Side-chain substitutions in a nanobody against a Sigma-70-like protein

The target is a Sigma-70-like protein from Pseudonocardia, or possibly one domain of it: MVPGARELAGLLRGIRGGDLDALRRLYDATGALVFGTLFTALQDQDRATEATERCFLWLWRTAPSVDSGHPCALTFLLRAVRRELADPPPEP

The starting binder is a nanobody of 124 residues: EVQLLESGGGLVQPGGSLRLSCAASGFAFFISAMSWVRQAPGKGPEWVSGIRAHSKRTYYARSVEGRFTISRDNSKNTLYLQMNSLRAEDTAVYYCAKSRWVANSGRWVIFDHRGQGTLVTVSS

Backbone model:
Amino acid sequence: MVPGARELAGLLRGIRGGDLDALRRLYDATGALVFGTLFTALQDQDRATEATERCFLWLWRTAPSVDSGHPCALTFLLRAVRRELADPPPEP
Amino acid sequence: EVQLLESGGGLVQPGGSLRLSCAASGFAFFISAMSWVRQAPGKGPEWVSGIRAHSKRTYYARSVEGRFTISRDNSKNTLYLQMNSLRAEDTAVYYCAKSRWVANSGRWVIFDHRGQGTLVTVSS
Repeated sequence: MVPGARELAGLLRGIRGGDLDALRRLYDATGALVFGTLFTALQDQDRATEATERCFLWLWRTAPSVDSGHPCALTFLLRAVRRELADPPPEP
Repeated sequence: EVQLLESGGGLVQPGGSLRLSCAASGFAFFISAMSWVRQAPGKGPEWVSGIRAHSKRTYYARSVEGRFTISRDNSKNTLYLQMNSLRAEDTAVYYCAKSRWVANSGRWVIFDHRGQGTLVTVSS
């Protein structure tokens, strides 16, 4: 079950403040949705798994520095998904 | 600050079993791929096993496949290695490491060894 807007806002505040448990809770609640979205676009389980991991790490890294114009955590996740699909990282 | 603390090593007879643990802190463990690496006396480091974060898919070096099982508990930030049917050649210091699995090449990239490791000695 995806958390409501109030809960998601609280998780984002925790993430912005460095609370790794807030990130874990967000991942537990939304990871399957993020993966499903990426898998639909990428059609490759391994690539979708990597992209999912990168989305949550991107959110963790960038949330403290992003304008707090009151987006919820799900909005940030959708931006991360769009970034993955538009500009995937180079292969090693 | 990334911290990794390995434990569970000891002296065991051939054929015996041990369970190693790695307590992790200071990074987003639950979305990071993790590996076990070992270093036997007088030898270079050898990758032993890895586990993905999201899928929890597991991978093993040929030398340990079928005998070792890697697992993780993301709620406890802990990585495990169950070692069964131990052999003298498994004697080594074991380290956990943050790592990345590269899908297009099927290779593991190991980033850092941060802990002191835990010694496993397999001897009669």

The site is largely helical. On the target, it includes nonpolar and aromatic side chains (Leu20, Leu23, Tyr27, Phe35, Phe56, Leu57, Trp60), a polar stretch (Gln45, Asp46, Arg47, Thr49, Glu50, Thr52, Glu53) and a tail running from Pro89 to Pro92.

All structures and binding outcomes here are computed, not measured. Numbering is sequential along each chain and follows no antibody scheme, and residues belong to the binder unless assigned to the target. Each candidate is made from, and compared with, the best design so far, called the incumbent.

The first candidate changes Ile31 to Phe in CDR1, the first of the binding loops. The starting design has no reliable placement on the target, so the contacts of Ile31 are unknown. In this model, the substitution appears to leave the binder worse at binding. The variant cannot be placed reliably either, so no contact explains the result, and Ile31 stays.

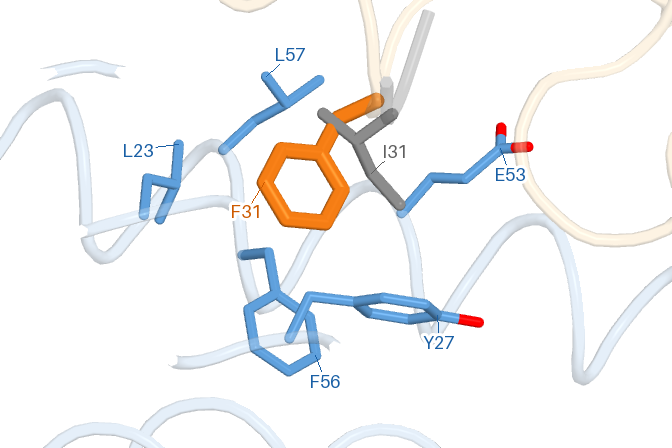
Ile31 to Phe, with the old side chain in gray, the new one in orange, and target Leu23, Tyr27, Glu53, Phe56 and Leu57 in blue. Here and below, any dashes link polar atoms that lie close in one sampled model; the text follows the consensus of the predictions, so the two can differ.

In CDR3, Val102, whose contacts are likewise unknown, changes to Tyr. Applied to the incumbent, this substitution is predicted to favor binding. The binder now takes a defined position, with Tyr102 against target Pro92. Aromatic rings often stack well on proline, which may account for the gain. This candidate becomes the incumbent.

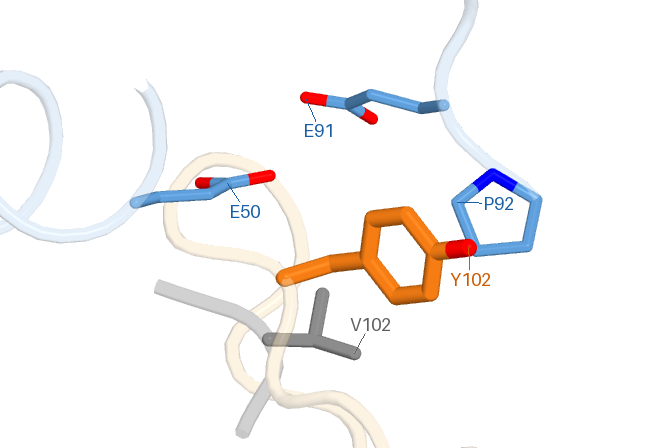
Val102 to Tyr, with target Glu50, Glu91 and Pro92.

The next candidate combines Arg52 to Thr and Ala53 to Gly in CDR2. Arg52 forms a salt bridge with target Asp46, hydrogen bonds to its backbone and rests on target Thr49. Ala53 touches target Glu53 and bonds to it through its own backbone. With both substitutions, binding is expected to go up. Thr52 keeps only the contact with target Thr49, Gly53 keeps the hydrogen bond, and Trp101 now reaches target Glu50. Smaller residues may seat the loop well enough to outweigh the lost salt bridge, though neither can be credited alone. Both are carried forward.

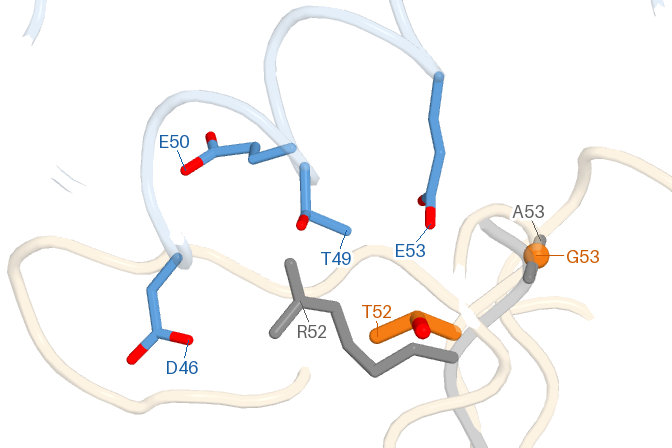
Arg52 to Thr and Ala53 to Gly, with target Asp46, Thr49, Glu50 and Glu53.

Ser32, which only grazes target Leu57, changes to Arg. The modelled interaction with the target is essentially unaffected. Arginine makes the same marginal contact, suggesting that its length and charge find no partner here. Ser32 stays.

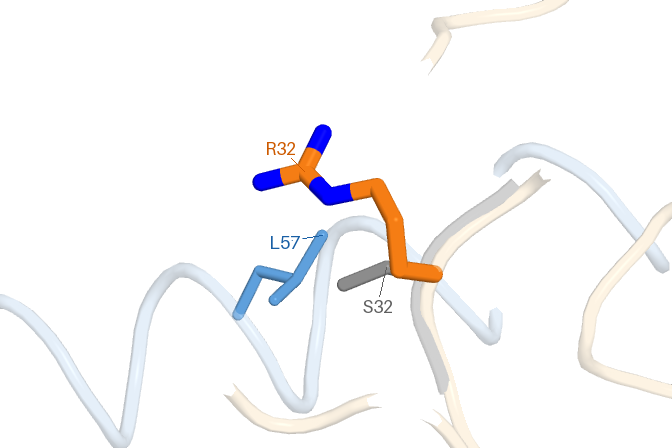
Ser32 to Arg, with target Leu57.

Another candidate changes His54 to Phe. The histidine lies among target Tyr27, Phe35, Thr49, Thr52 and Glu53, hydrogen bonding to the tyrosine and, through its backbone, to the glutamate. For the binder carrying Phe54, predicted association is disfavored relative to the incumbent. The new ring reaches target Gly31 but loses the bond to target Tyr27. Added nonpolar contact apparently cannot replace that polar link, and His54 stays.

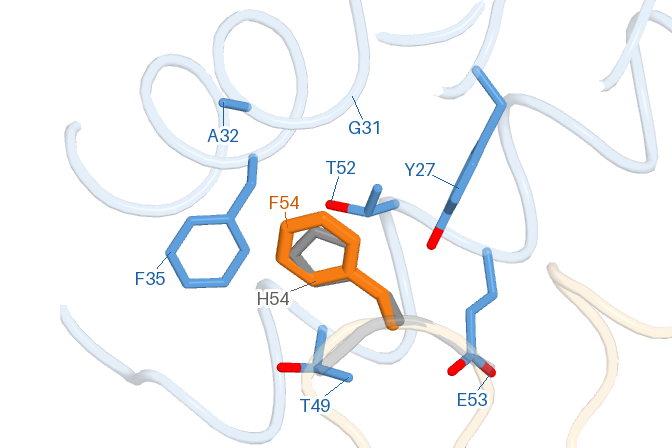
His54 to Phe, with target Tyr27, Gly31, Phe35, Thr49, Thr52 and Glu53.

Phe27 to Met is paired with Gly53 to Arg. Phe27 brushes target Leu20, while Gly53 makes its backbone bond to target Glu53. According to the prediction, the pair makes the binder worse at holding the target. Met27 remains peripheral, but the binder shifts: Arg53 bonds to target Tyr27, and Arg100 gains salt bridges with target Glu50 and Glu53. Meanwhile Thr52 and His54 leave target Thr49, and His54 also leaves target Phe35. The bulky arginine may be unseating CDR2. Neither substitution is kept.

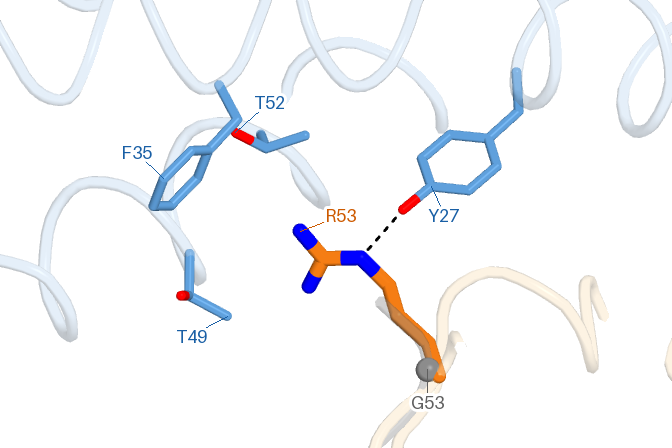
Gly53 to Arg, with the old binder laid onto the new pose beside target Tyr27, Phe35, Thr49 and Thr52.

Ser55, in faint contact with target Tyr27 and Thr49, changes to Leu. In this model, the substitution appears to leave the binder better at binding. Leu55 settles against target Phe35, and Arg57 gains a hydrogen bond to target Gln45, although Asn104 loses contact with target Glu91. Covering an aromatic surface with a nonpolar side chain is the likely benefit. This candidate becomes the incumbent.

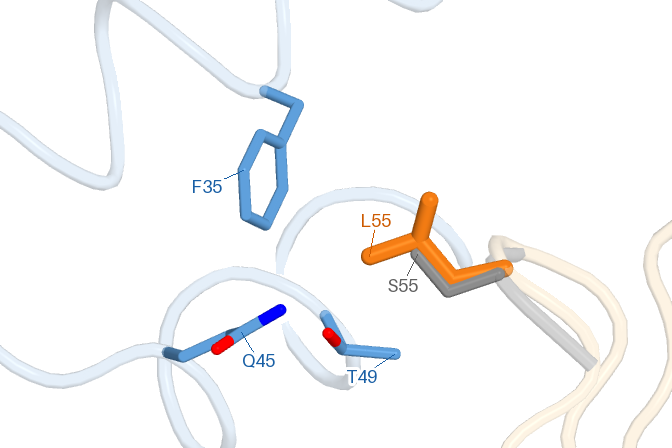
Ser55 to Leu, with target Phe35, Gln45 and Thr49.

Thr52 to Lys and Leu55 to Phe replace residues resting on target Thr49 and Phe35, respectively. The computed interaction suffers badly. Both new residues keep those partners, but contacts disappear between His54 and target Glu53, Arg57 and target Gln45, and Trp101 and target Asp46. Extra bulk at either position may push these residues off the surface. The incumbent stands.

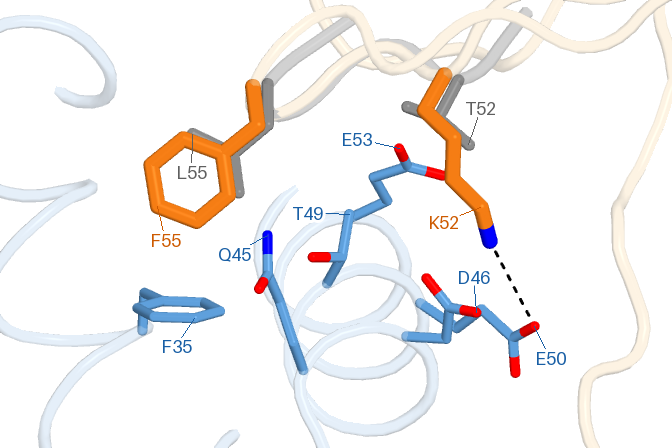
Thr52 to Lys and Leu55 to Phe, with target Phe35, Gln45, Asp46, Thr49 and Glu53.

Gly53 to Asn comes with Ala103 to Asp. Gly53 bonds to target Glu53, while Ala103 lies against target Asp46 and Arg47 and makes a backbone hydrogen bond to target Glu50. If both are applied, binding is predicted to go down sharply. The binder can no longer be placed reliably. Crowding at position 53 and repulsion between Asp103 and the target's carboxylates are both plausible, but cannot be separated. The pair is dropped.

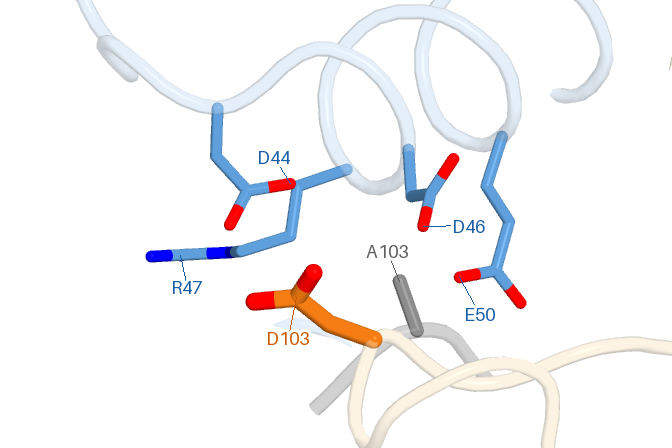
Ala103 to Asp, with target Asp44, Asp46, Arg47 and Glu50.

His54 to Phe returns, now beside Leu55, with the histidine still in its pocket and bonded to target Tyr27. The predicted interaction with this variant suffers greatly. Phenylalanine touches all the same neighbors plus target Gly31, yet again lacks the side-chain hydrogen bond. Two backgrounds now suggest that this bond matters, and His54 is retained.

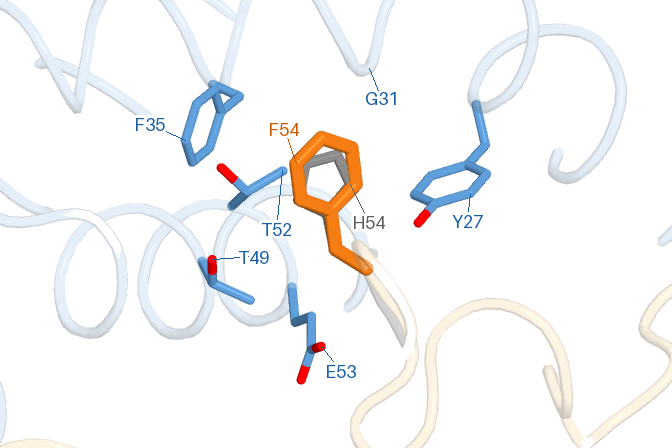
His54 to Phe, among target Tyr27, Gly31, Phe35, Thr49, Thr52 and Glu53.

Ser32 to Phe is combined with Arg107 to Asn. Ser32 grazes target Leu57, and Arg107 has no consistent target partner. For this binder, modelled association is strongly disfavored relative to the incumbent. Phe32 presses on target Leu57 and Asn107 brushes target Pro92, but Tyr59 loses its hydrogen bond to target Asp46, and Arg57 and Tyr102 lose packing against target Gln45 and Glu91, respectively. The harm seems indirect and could come from either substitution. Neither is kept.

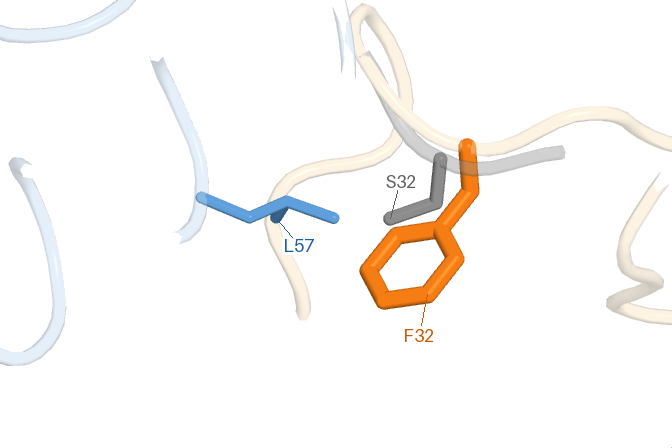
Ser32 to Phe, with target Leu57.

Ala28, lightly touching target Leu20, Leu23, Leu57 and Trp60, changes to Pro. According to the prediction, this makes the binder no better or worse at holding the target. Proline sits more firmly on that patch, while Arg57 loses its contacts with target Gln45. The effects may cancel, and Ala28 stays.

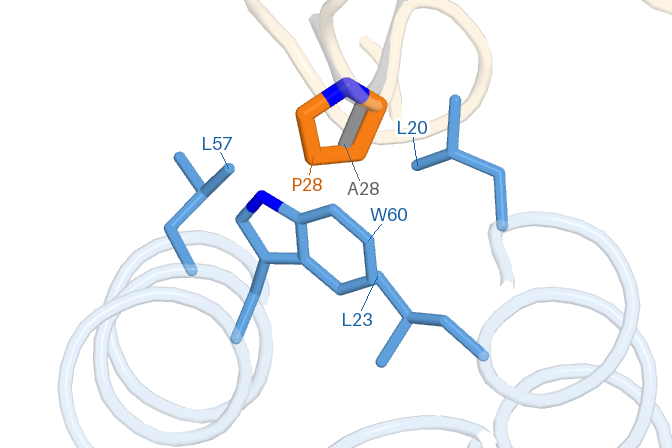
Ala28 to Pro, with target Leu20, Leu23, Leu57 and Trp60.

His54 to Ser accompanies Tyr102 to Gln. His54 fills the pocket beside target Tyr27, and Tyr102 lies on target Glu91 and Pro92. In this model, the pair appears to leave the binder far worse at binding. No dependable arrangement of the complex emerges, perhaps because rings are removed from separate parts of the interface at once. The incumbent stands.

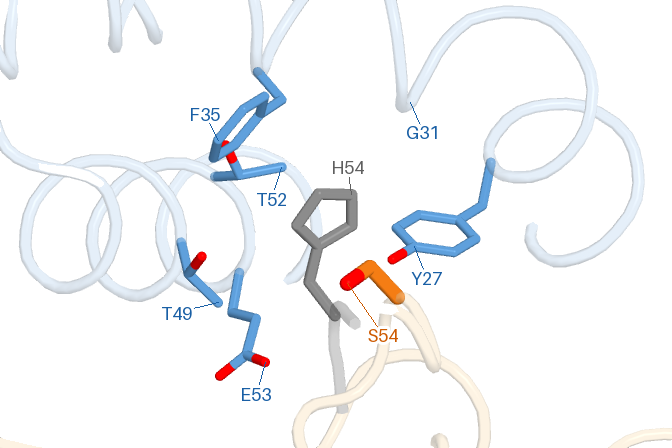
His54 to Ser, with target Tyr27, Phe35, Thr49, Thr52 and Glu53.

Within CDR3, Trp101 to Tyr is paired with Ser105 to Ala. Trp101 covers target Asp46, Thr49 and Glu50, and Ser105 hydrogen bonds to target Glu91. Applied to the incumbent, the pair is predicted to favor binding. Tyr101 keeps only target Asp46, and Asn104 loses a hydrogen bond to target Arg47, but the loop gains along the tail. Ala105 and Val109 meet target Pro92, Tyr102 meets target Pro90, and Asn104 meets target Pro89. Nonpolar contact with these prolines probably outweighs the losses, although each substitution's share is unknown. Both are carried forward.

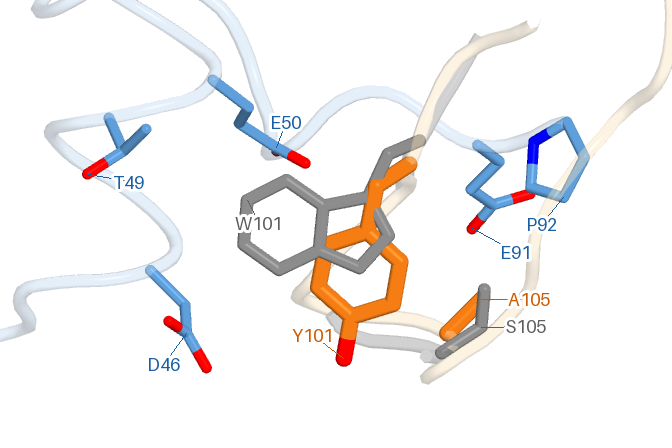
Trp101 to Tyr and Ser105 to Ala, with target Asp46, Thr49, Glu50, Glu91 and Pro92.

Gly53, whose backbone bonds to target Glu53, changes to Ser. With this substitution, binding is expected to go down steeply. Serine adds its own hydrogen bond to that glutamate, but Ile31 and His54 lose their packing against it, and His54 also leaves target Thr49. Even a small side chain here seems to displace its neighbors, consistent with the candidates carrying Ala, Arg and Asn. Gly53 stays.

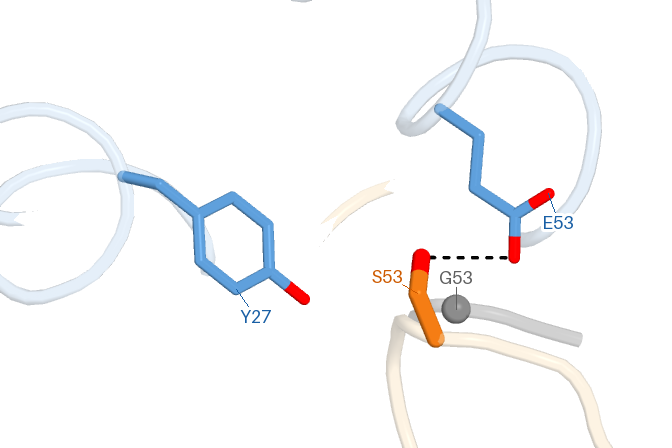
Gly53 to Ser, with target Tyr27 and Glu53.

Ala28 to Leu is combined with Arg57 to Leu. Ala28 skims the patch around target Leu20, while Arg57 lies along target Gln45 and Thr49 and forms a salt bridge with target Asp46. The computed interaction suffers severely. Leu28 engages target Leu20, Leu23 and Leu57, but the binder's own Leu57 finds no lasting partner. The binder shifts, and Gly53 and His54 lose their backbone bonds to target Glu53. Either added bulk or the missing salt bridge could be responsible. The pair is dropped.

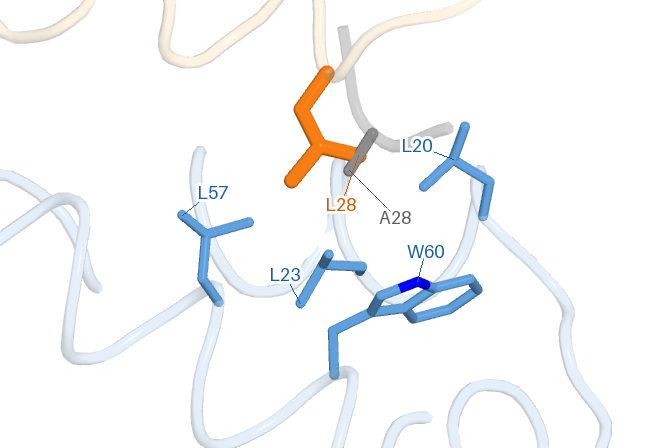
Ala28 to Leu, with target Leu20, Leu23, Leu57 and Trp60.

Ile31, now nestled against target Tyr27, Glu53 and Leu57, changes to Thr. For the binder carrying Thr31, predicted association is strongly disfavored relative to the incumbent. Of those partners, the shorter, more polar threonine keeps only the tyrosine. Since phenylalanine also fares worse in the starting design, the position seems to suit a medium-sized aliphatic side chain. Ile31 stays.

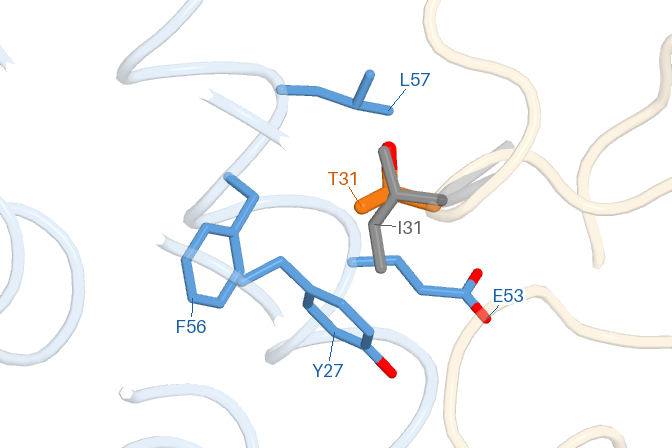
Ile31 to Thr, with target Tyr27, Glu53, Phe56 and Leu57.

Ala28, still just reaching target Leu20, Leu23, Leu57 and Trp60, changes to Gly. According to the prediction, this makes the binder worse at holding the target. Only a faint contact with target Leu20 remains. As proline is tolerated here, the cost may lie in lost nonpolar surface or a more flexible backbone. Ala28 is retained.

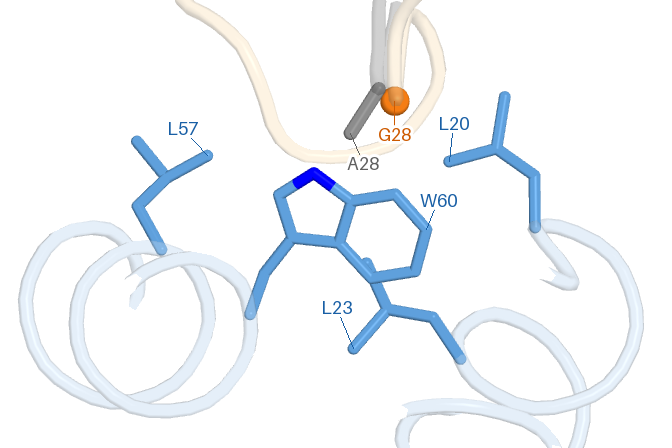
Ala28 to Gly, with target Leu20, Leu23, Leu57 and Trp60.

Arg57 to Leu is paired with Arg107 to Pro. Arg57 bridges to target Asp46 and rests on target Gln45 and Thr49, while Arg107 now brushes target Pro92. In this model, the pair appears to leave the binder far worse at binding. Leu57 keeps the packing but not the salt bridge, and Pro107 has no stable target contact. Tyr101 and Ala103 also leave target Asp46, despite some new contacts nearby. The lost charge pair is a plausible cause, but proline may also reshape CDR3. Neither substitution is kept.

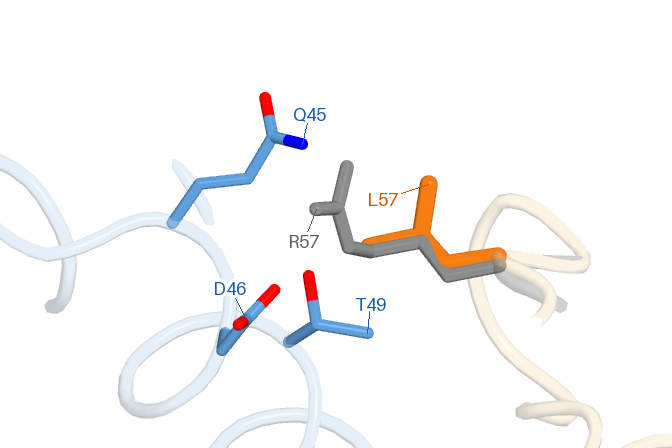
Arg57 to Leu, with target Gln45, Asp46 and Thr49.

The best design overall is the incumbent carrying Arg52 to Thr, Ala53 to Gly, Ser55 to Leu, Trp101 to Tyr, Val102 to Tyr and Ser105 to Ala. Its interface is modelled with confidence, and its predicted binding is far better than that of the start.

Its sequence is: EVQLLESGGGLVQPGGSLRLSCAASGFAFFISAMSWVRQAPGKGPEWVSGITGHLKRTYYARSVEGRFTISRDNSKNTLYLQMNSLRAEDTAVYYCAKSRYYANAGRWVIFDHRGQGTLVTVSS

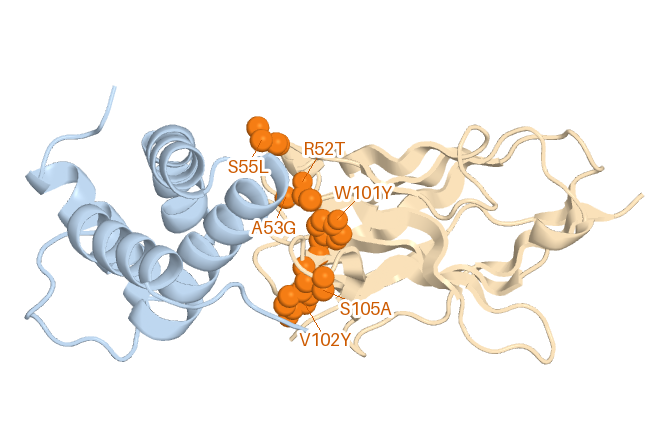
The whole final complex, with the target in pale blue, the binder in pale orange, and the side chains that differ from the start as orange spheres.

Against this target, the predictions favor a CDR2 that lies close to the helices: compact Thr52, no side chain at position 53, a hydrogen-bonding histidine at 54 beside target Tyr27, and nonpolar Leu55 on target Phe35. Arg57 and Tyr59 supply charged and polar partners for target Asp46, although neither is tested alone. In CDR1, the predictions favor aliphatic Ile31 and a compact nonpolar residue, Ala or Pro, at 28, while the untested Phe30 covers target Leu23, Arg24 and Tyr27. In CDR3, they favor aromatic and nonpolar contact with the target's proline-rich tail, through Tyr102, Ala105 and Val109.

The changes to avoid are a side chain at 53, a purely nonpolar ring at 54, a small polar or large aromatic residue at 31, and glycine at 28. Paired substitutions also caution, less directly, against long basic residues at 52, an acid at 103 and removal of Arg57 or Arg107. In these models, a new contact seldom helps when it pulls CDR2 away from target Thr49 and Glu53.